# Substitutions in a minibinder against an actinomycete antibiotic biosynthesis monooxygenase

The target is an antibiotic biosynthesis monooxygenase from Actinomycetes, possibly just one domain of the full protein. The site is a largely hydrophobic stretch of β-strands, together with adjoining loops and a short helix near the C-terminus.

Target sequence: MVYAYIQDVPIGEELYSRIIEGLGPQPLEGSLLHLCVRRDDGGLRYIDVWESEAHCARAFEERIHPAVDAAFAGARPGEPTIQHLDVVHAMGSLLVEKDS

Starting binder, 83 residues: SKVGVNVLITKKAIFVIVYRRHRHKGGGVTDTSINYVEKPLLPSETTPRGVRRELKKALRRAIREVRGNPEAVRALREFLAQQ

Structure prediction before any mutation:
Amino acid sequence: MVYAYIQDVPIGEELYSRIIEGLGPQPLEGSLLHLCVRRDDGGLRYIDVWESEAHCARAFEERIHPAVDAAFAGARPGEPTIQHLDVVHAMGSLLVEKDS
Amino acid sequence: SKVGVNVLITKKAIFVIVYRRHRHKGGGVTDTSINYVEKPLLPSETTPRGVRRELKKALRRAIREVRGNPEAVRALREFLAQQ
């Protein structure tokens, strides 16, 4: 079963762009979907779907945390909030492409 | 680039996610959000028939919200027809 969550982060698009730039063009292994959506309060919301929790954990340790640390340049924003989704069924073109 | 539809069904809600996917030659993808619907499920709606009904409602709401994007409407209508 996929590993999915919604993550609200108290950062703006400028810092988000720096993080994405620091990650570079190489795909994150096991990432099936990553969407970044604006919130009304100026922060961002990520919708993330991973092949597994292990893929997510490895990507964060090896790629995402280092890119975030570099983008902050020693300054930390507020804490993100994470809502894990207890997915019981997933459907759609992402999953068809993944399975084939 | 292509429009994709992804549905996540959880114990508490149905999520309909509409996005455009760009595939790059190096194997990477870039996804951009077109629309996102979260439809909460009441306890009485969590039966298989209830979920199917509420999913169809969520898909119809998504279609209305993207009515200015014919490709997204088509993708959602095709998805809805399979339900």

The binder's first strand pairs with the target's backbone between V88 and S93. Its second and third strands lie over target L33, L35, I47 and L85, its helices contact target M91, and salt bridges form with target D86 and E97. All structures and binding effects here come from prediction, so they are plausible estimates and have not been measured. Each round ranks a variant of the binder against the reference, meaning the best design so far.

1. D31S/S33V, in the third strand, weakens the modelled interaction. In the reference, binder D31 rests against target L33, and binder S33 just reaches target L35 and V37. The variant cannot be placed reliably on the target, so there are no new contacts to interpret, and the loss cannot be assigned to either substitution.

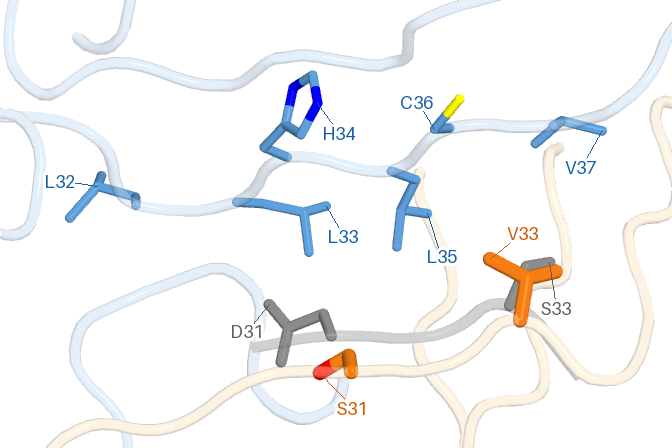
D31S/S33V beside target L33, L35 and V37, with old side chains in gray, new ones in orange and target residues in blue. Only one of the repeated predictions is pictured each time, with dashes for its possible hydrogen bonds; some don't hold up in repeat predictions, and the text doesn't count them.

2. With T10H, the modelled interaction also gets weaker. Binder T10 sits in the loop after the first strand, against target D86 and V87. A small, β-branched residue may fit this turn better than an imidazole ring, but the variant's position is too uncertain to check that.

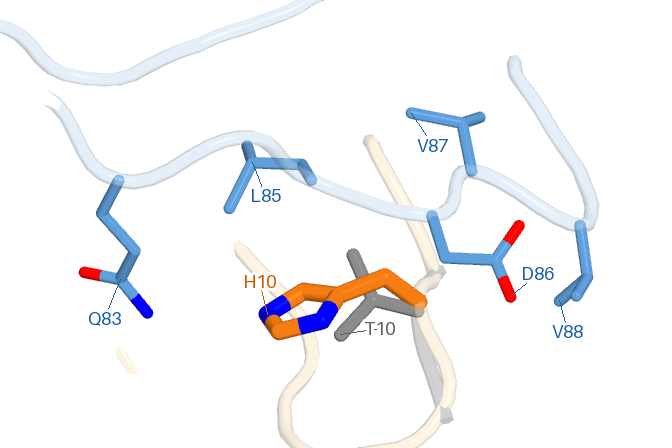
T10H with target L85, D86, V87 and V88.

3. L8F makes the predicted interaction much weaker. Binder L8 lies within the pairing strand and only brushes target A4, V49, L85, H89 and A90. No dependable arrangement emerges for the variant. With so many neighbours close by, a rigid ring may be hard to accommodate without disturbing the strand pairing.

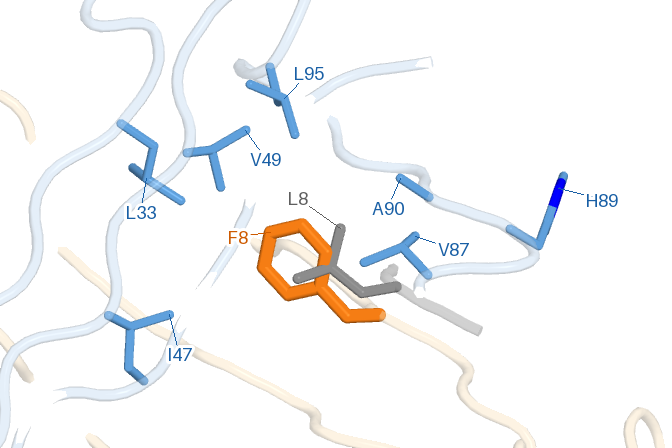
L8F among target V49, V87, H89 and A90.

4. The modelled interaction weakens with D31W. The aspartate lies against target L33, whereas the tryptophan finds no lasting partner. Binder R21 also loses its hydrogen bond to the backbone of target L32, and binder Y19 and K11 lose their packing with target L35 and V88, respectively. The large ring seems to unsettle the interface while adding nothing to it.

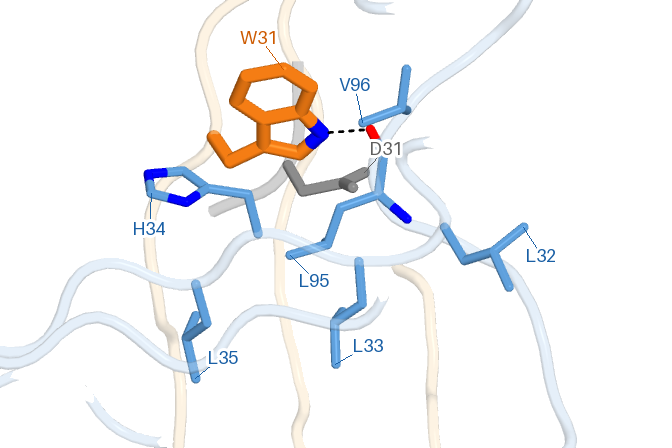
D31W near target L32, L33, H34 and L35.

5. V7A/L8I, in the first strand, gives a weaker predicted interaction. Binder A7 keeps the valine's backbone hydrogen bond and packing with target M91, and binder I8 settles against target V87. On either side, however, binder V5 loses its backbone bond to target S93, and binder I9 and T10 no longer pack against target V88 and V87. The strand probably sits less well, through either substitution or both.

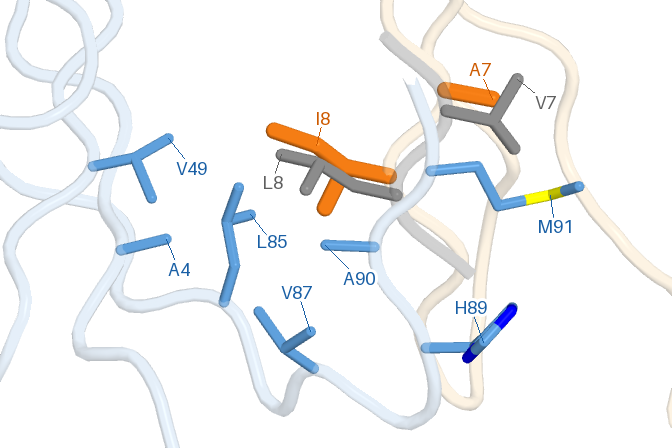
V7A/L8I with target V87, H89, A90 and M91.

6. Y36T/F79L sharply weakens the modelled interaction. In the reference, binder Y36 in the third strand covers target I47, and binder F79 in the second helix covers target M91 and G92. Removing both rings plausibly costs packing in separate parts of the site, though the variant has no trustworthy placement and the two effects cannot be separated.

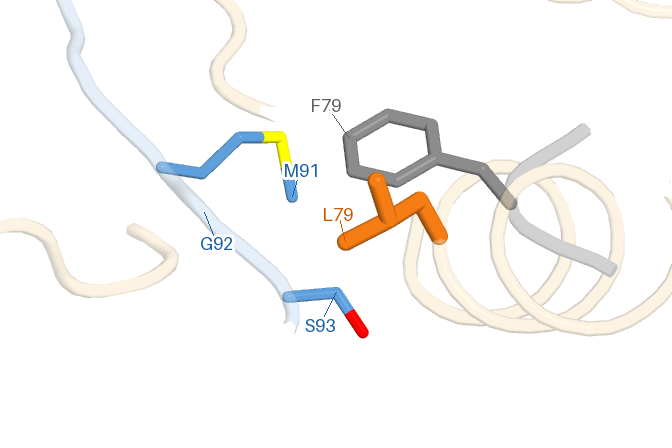
F79L beside target M91, G92 and S93.

7. D31L leaves the modelled interaction about the same. The leucine trades contact with target L33 for L35 and makes a backbone hydrogen bond with target C36. Elsewhere, binder K11 gains a backbone bond to target D86, binder I17 moves from target L33 to I47, and binder I9 and K11 stop packing against target V88. Gains and losses appear to cancel, and the starting design remains the reference.

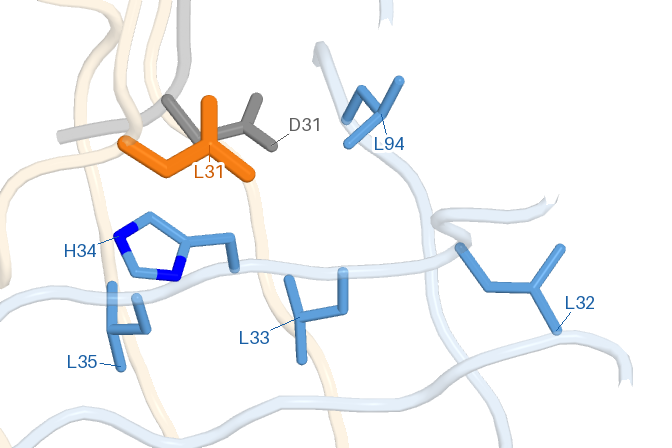
D31L near target L33, H34 and L35.

8. With N6L, the modelled interaction becomes much stronger. This first-strand asparagine grazes target M91, G92, L94 and L95, and the leucine makes similarly light contact with target L33, V49 and M91. Binder K11 and I17 even lose their packing with target V88 and L33, so the contacts alone do not explain the gain. A likely reason is that an amide is costly to strip of water in such nonpolar surroundings, while leucine suits them. N6L is carried forward in the new reference.

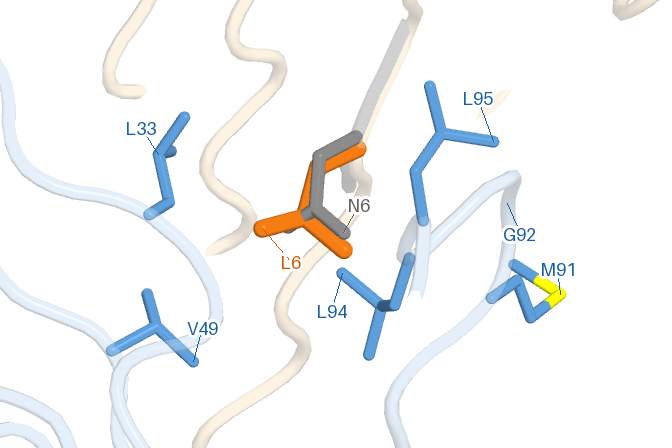
N6L among target L33, V49, M91, L94 and L95.

9. Y36M/R52K makes little difference to the predicted interaction and is not kept. In the current reference, binder Y36 contacts target I47 and hydrogen bonds to target R45. Methionine keeps only the packing, which suggests that the hydrogen bond contributes little. Binder position 52, in the first helix, has no persistent target contact with either side chain.

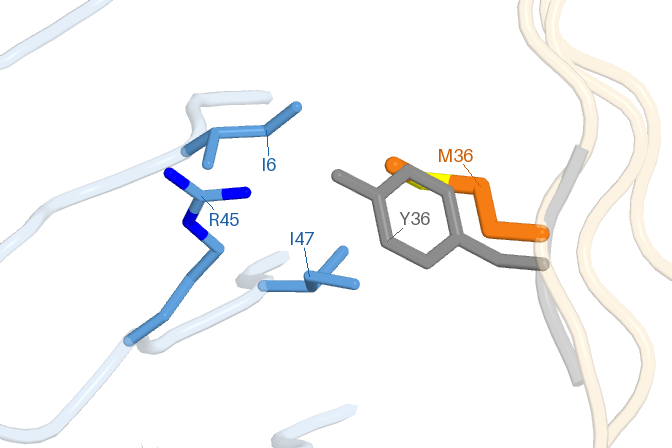
Y36M with target I6, R45 and I47.

10. F15Y/S33F strengthens the modelled interaction. In the second strand, binder F15 touches target I6 and L85; tyrosine gives up the former, keeps the latter and adds a hydrogen bond to target Q83. In the third strand, binder S33 packs against target L35 alone, whereas phenylalanine spans target L35, V37 and I47. Binder Y36 meanwhile leaves target R45 and I47. Both the added hydrogen bond and the wider hydrophobic cover could help, and the pair joins N6L in the reference.

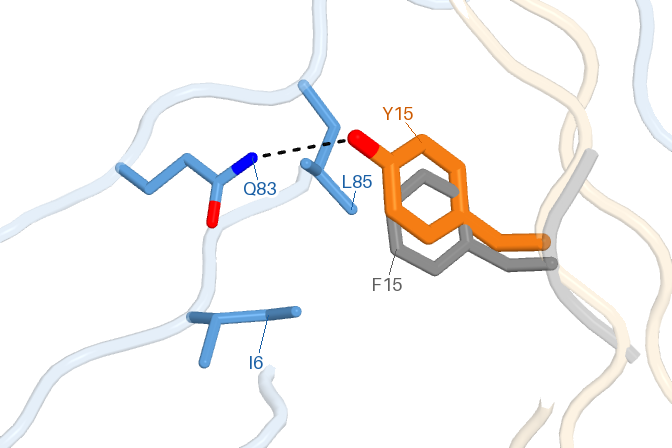
F15Y beside target I6, Q83 and L85.

11. The modelled interaction holds about level with T32Y. Threonine and tyrosine alike only skim target L35 from this third-strand position, so the added bulk seems to go unused. Binder R21 picks up contact with target L94 without evident benefit, and the reference stays as it is.

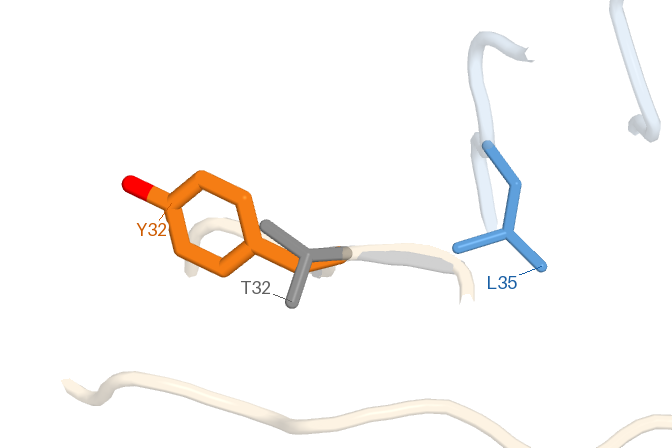
T32Y near target L35.

12. R21I/F79Q leaves the predicted interaction far weaker. From the second strand, binder R21 hydrogen bonds to the backbone of target L32 and forms a salt bridge with target E97, and isoleucine can do neither. Binder Q79 only grazes target M91, where the phenylalanine packed, and binder F33 loses target I47. New links from binder K2 to target E97 and from binder V5 to target S93 do not compensate. Either substitution could account for much of the loss.

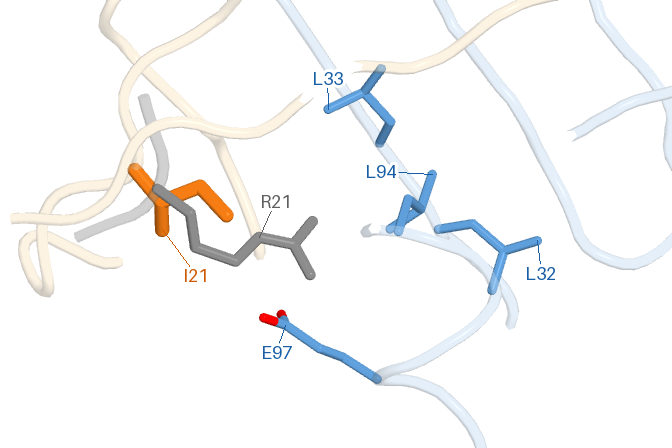
R21I with target L32, L33, L94 and E97.

13. R21W on its own greatly weakens the modelled interaction. Tryptophan loses the arginine's bonds to target L32 and E97 and makes no stable contact in their place. The salt bridge from binder R23 to target E97 goes too, as does the contact between binder F33 and target I47. Size evidently cannot stand in for the arginine's charge and hydrogen bonding.

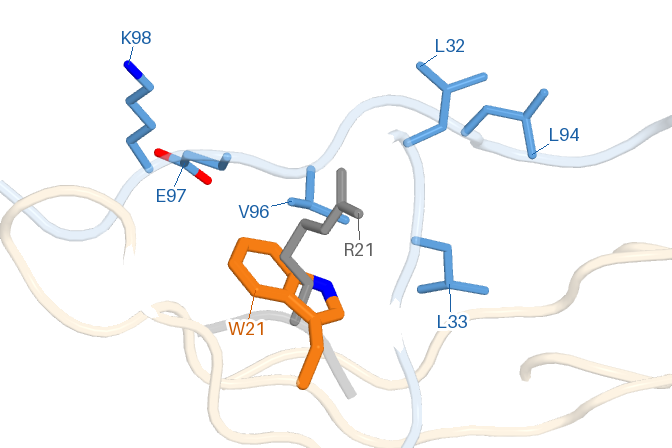
R21W near target L32, L94, V96 and E97.

14. After V5A/L6R, the modelled interaction is much weaker. In the current reference, binder L6 nestles against target L94 and L95. Arginine lies against target V49 instead, which probably puts a charge in a nonpolar setting. Binder A5 gains a backbone bond to target S93, which the valine only brushed, and binder K2 replaces R23 as the partner of target E97. The arginine is the likelier cause on chemical grounds, although this round does not isolate it.

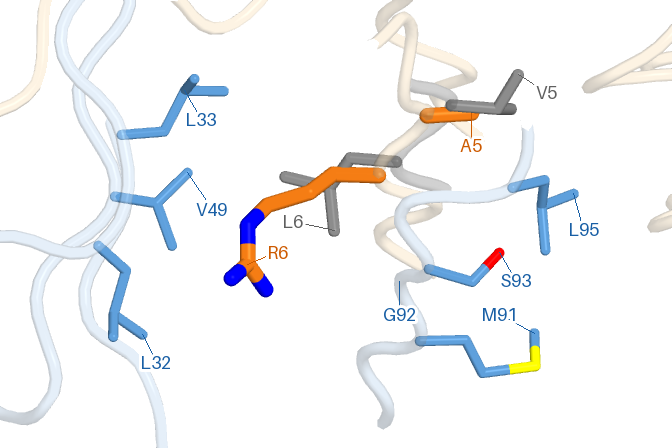
V5A/L6R among target V49, M91, S93 and L95.

15. R52K alone leaves the predicted interaction essentially unchanged. Neither side chain engages the target consistently from the first helix, and the positive charge is conserved. This agrees with round 9, and the substitution is not carried forward.

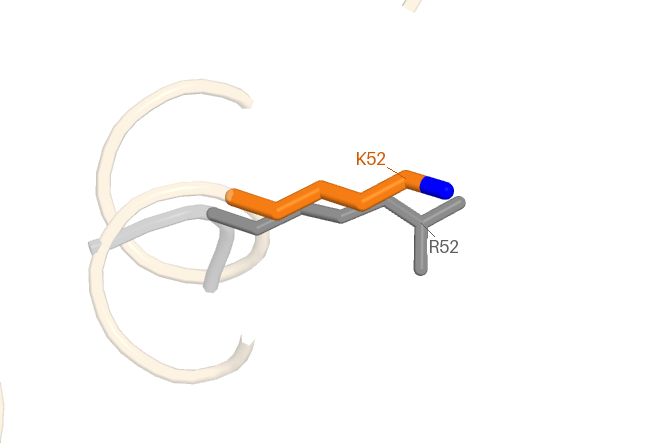
R52K, with no target residue close enough to be drawn.

16. R21Q weakens the modelled interaction. Glutamine makes only glancing contact with target L94 and reproduces neither the bond to target L32 nor the salt bridge to target E97. Binder Y15 also loses its hydrogen bond to target Q83, while binder V5 and F79 gain contacts with target S93 and G92. A polar but shorter, neutral side chain appears insufficient here.

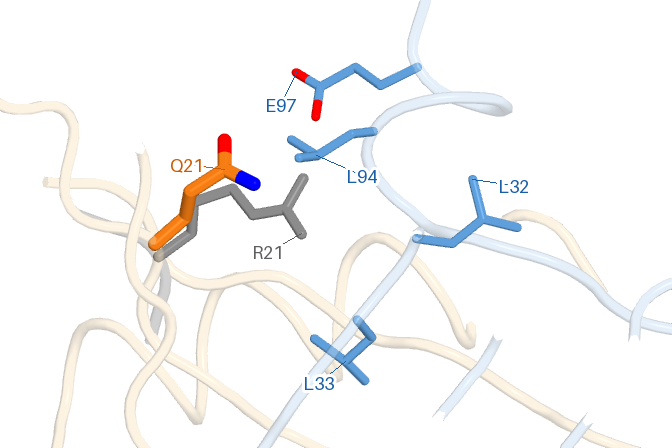
R21Q beside target L32, L94 and E97.

17. With R21K/F33Y, the predicted interaction gets much weaker. Binder Y33 covers target L35, V37 and I47 just as phenylalanine does, but binder K21 merely approaches target V96 and E97, without either of the arginine's bonds. Added contacts from binder V5, I9 and T10 do not offset the loss. The pattern suggests that the reach and shape of the guanidinium matter as well as its charge, though a cost from placing a hydroxyl on the hydrophobic patch cannot be excluded.

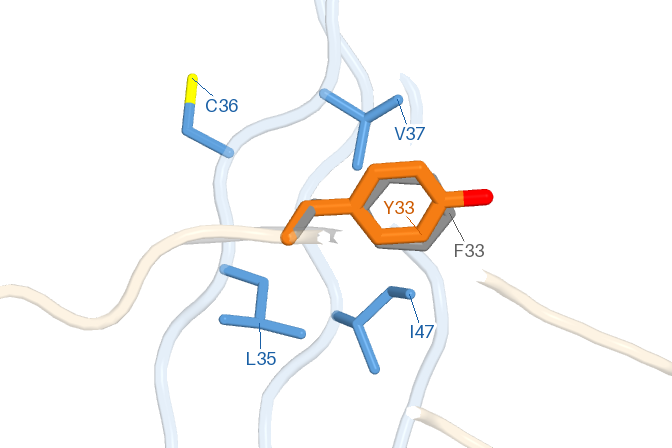
F33Y with target L35, C36, V37 and I47.

18. V7L/R23M results in a weaker modelled interaction. Binder L7 preserves the backbone bond and packing with target M91, while methionine in the second strand removes the salt bridge from binder R23 to target E97 and finds no other steady contact. Binder K2 gains packing with target L94, and binder V5 gains hydrogen bonds to target S93. The missing salt bridge is the simplest explanation, but the larger residue at position 7 may contribute.

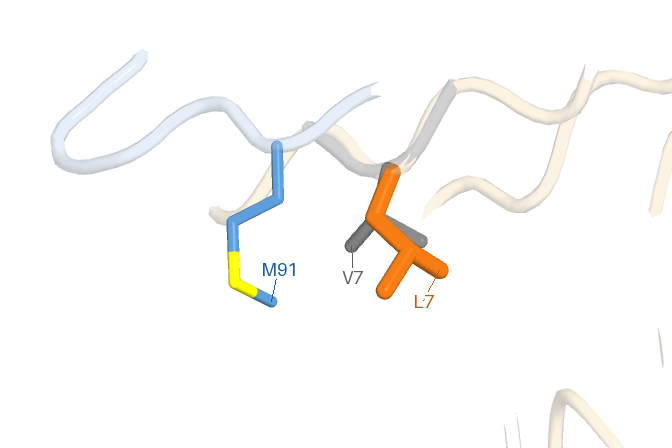
V7L beside target M91.

The best design of the series is the round 10 variant, which carries N6L/F15Y/S33F. Its modelled interaction is much stronger than that of the start, and its interface is predicted with confidence.

Final binder: SKVGVLVLITKKAIYVIVYRRHRHKGGGVTDTFINYVEKPLLPSETTPRGVRRELKKALRRAIREVRGNPEAVRALREFLAQQ

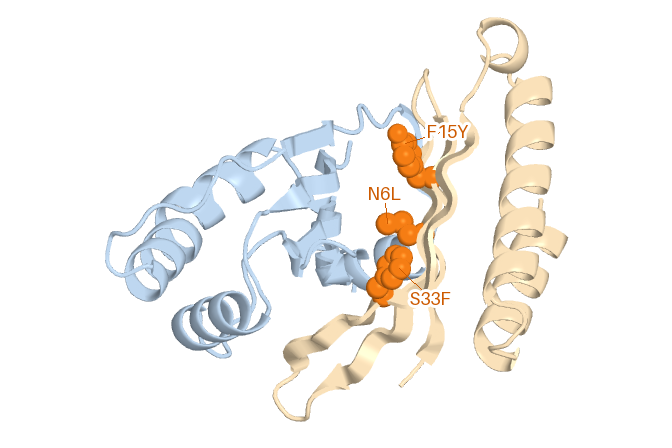
The whole final complex, with the target in pale blue, the binder in pale orange and the N6L/F15Y/S33F side chains as orange spheres.

Against this target, the predictions favor a binder that pairs a strand with the target's backbone and covers the neighbouring nonpolar surface. Binder V7 and I9 provide the pairing with target M91, V88 and H89. Leucine at binder position 6, near target L94 and L95, brings the clearest single gain, while L8 and T10 fare better than the ring-bearing replacements tried. Aromatic residues are favored together at binder positions 15 and 33, with tyrosine reaching target Q83 and phenylalanine covering target L35, V37 and I47. Binder Y19 and F79 add packing around target L33 and M91, although neither is varied alone.

The predictions also favor arginine at binder position 21, where it engages both the backbone of target L32 and the carboxylate of target E97, probably with support from binder R23. Every variant that replaces R21 has a weaker modelled interaction. Other things to avoid are tryptophan at binder position 31 and, most likely, polar or charged side chains at position 6. Leucine at 31, tyrosine at 32, methionine at 36 and lysine at 52 are tolerated in the binder but bring no predicted gain.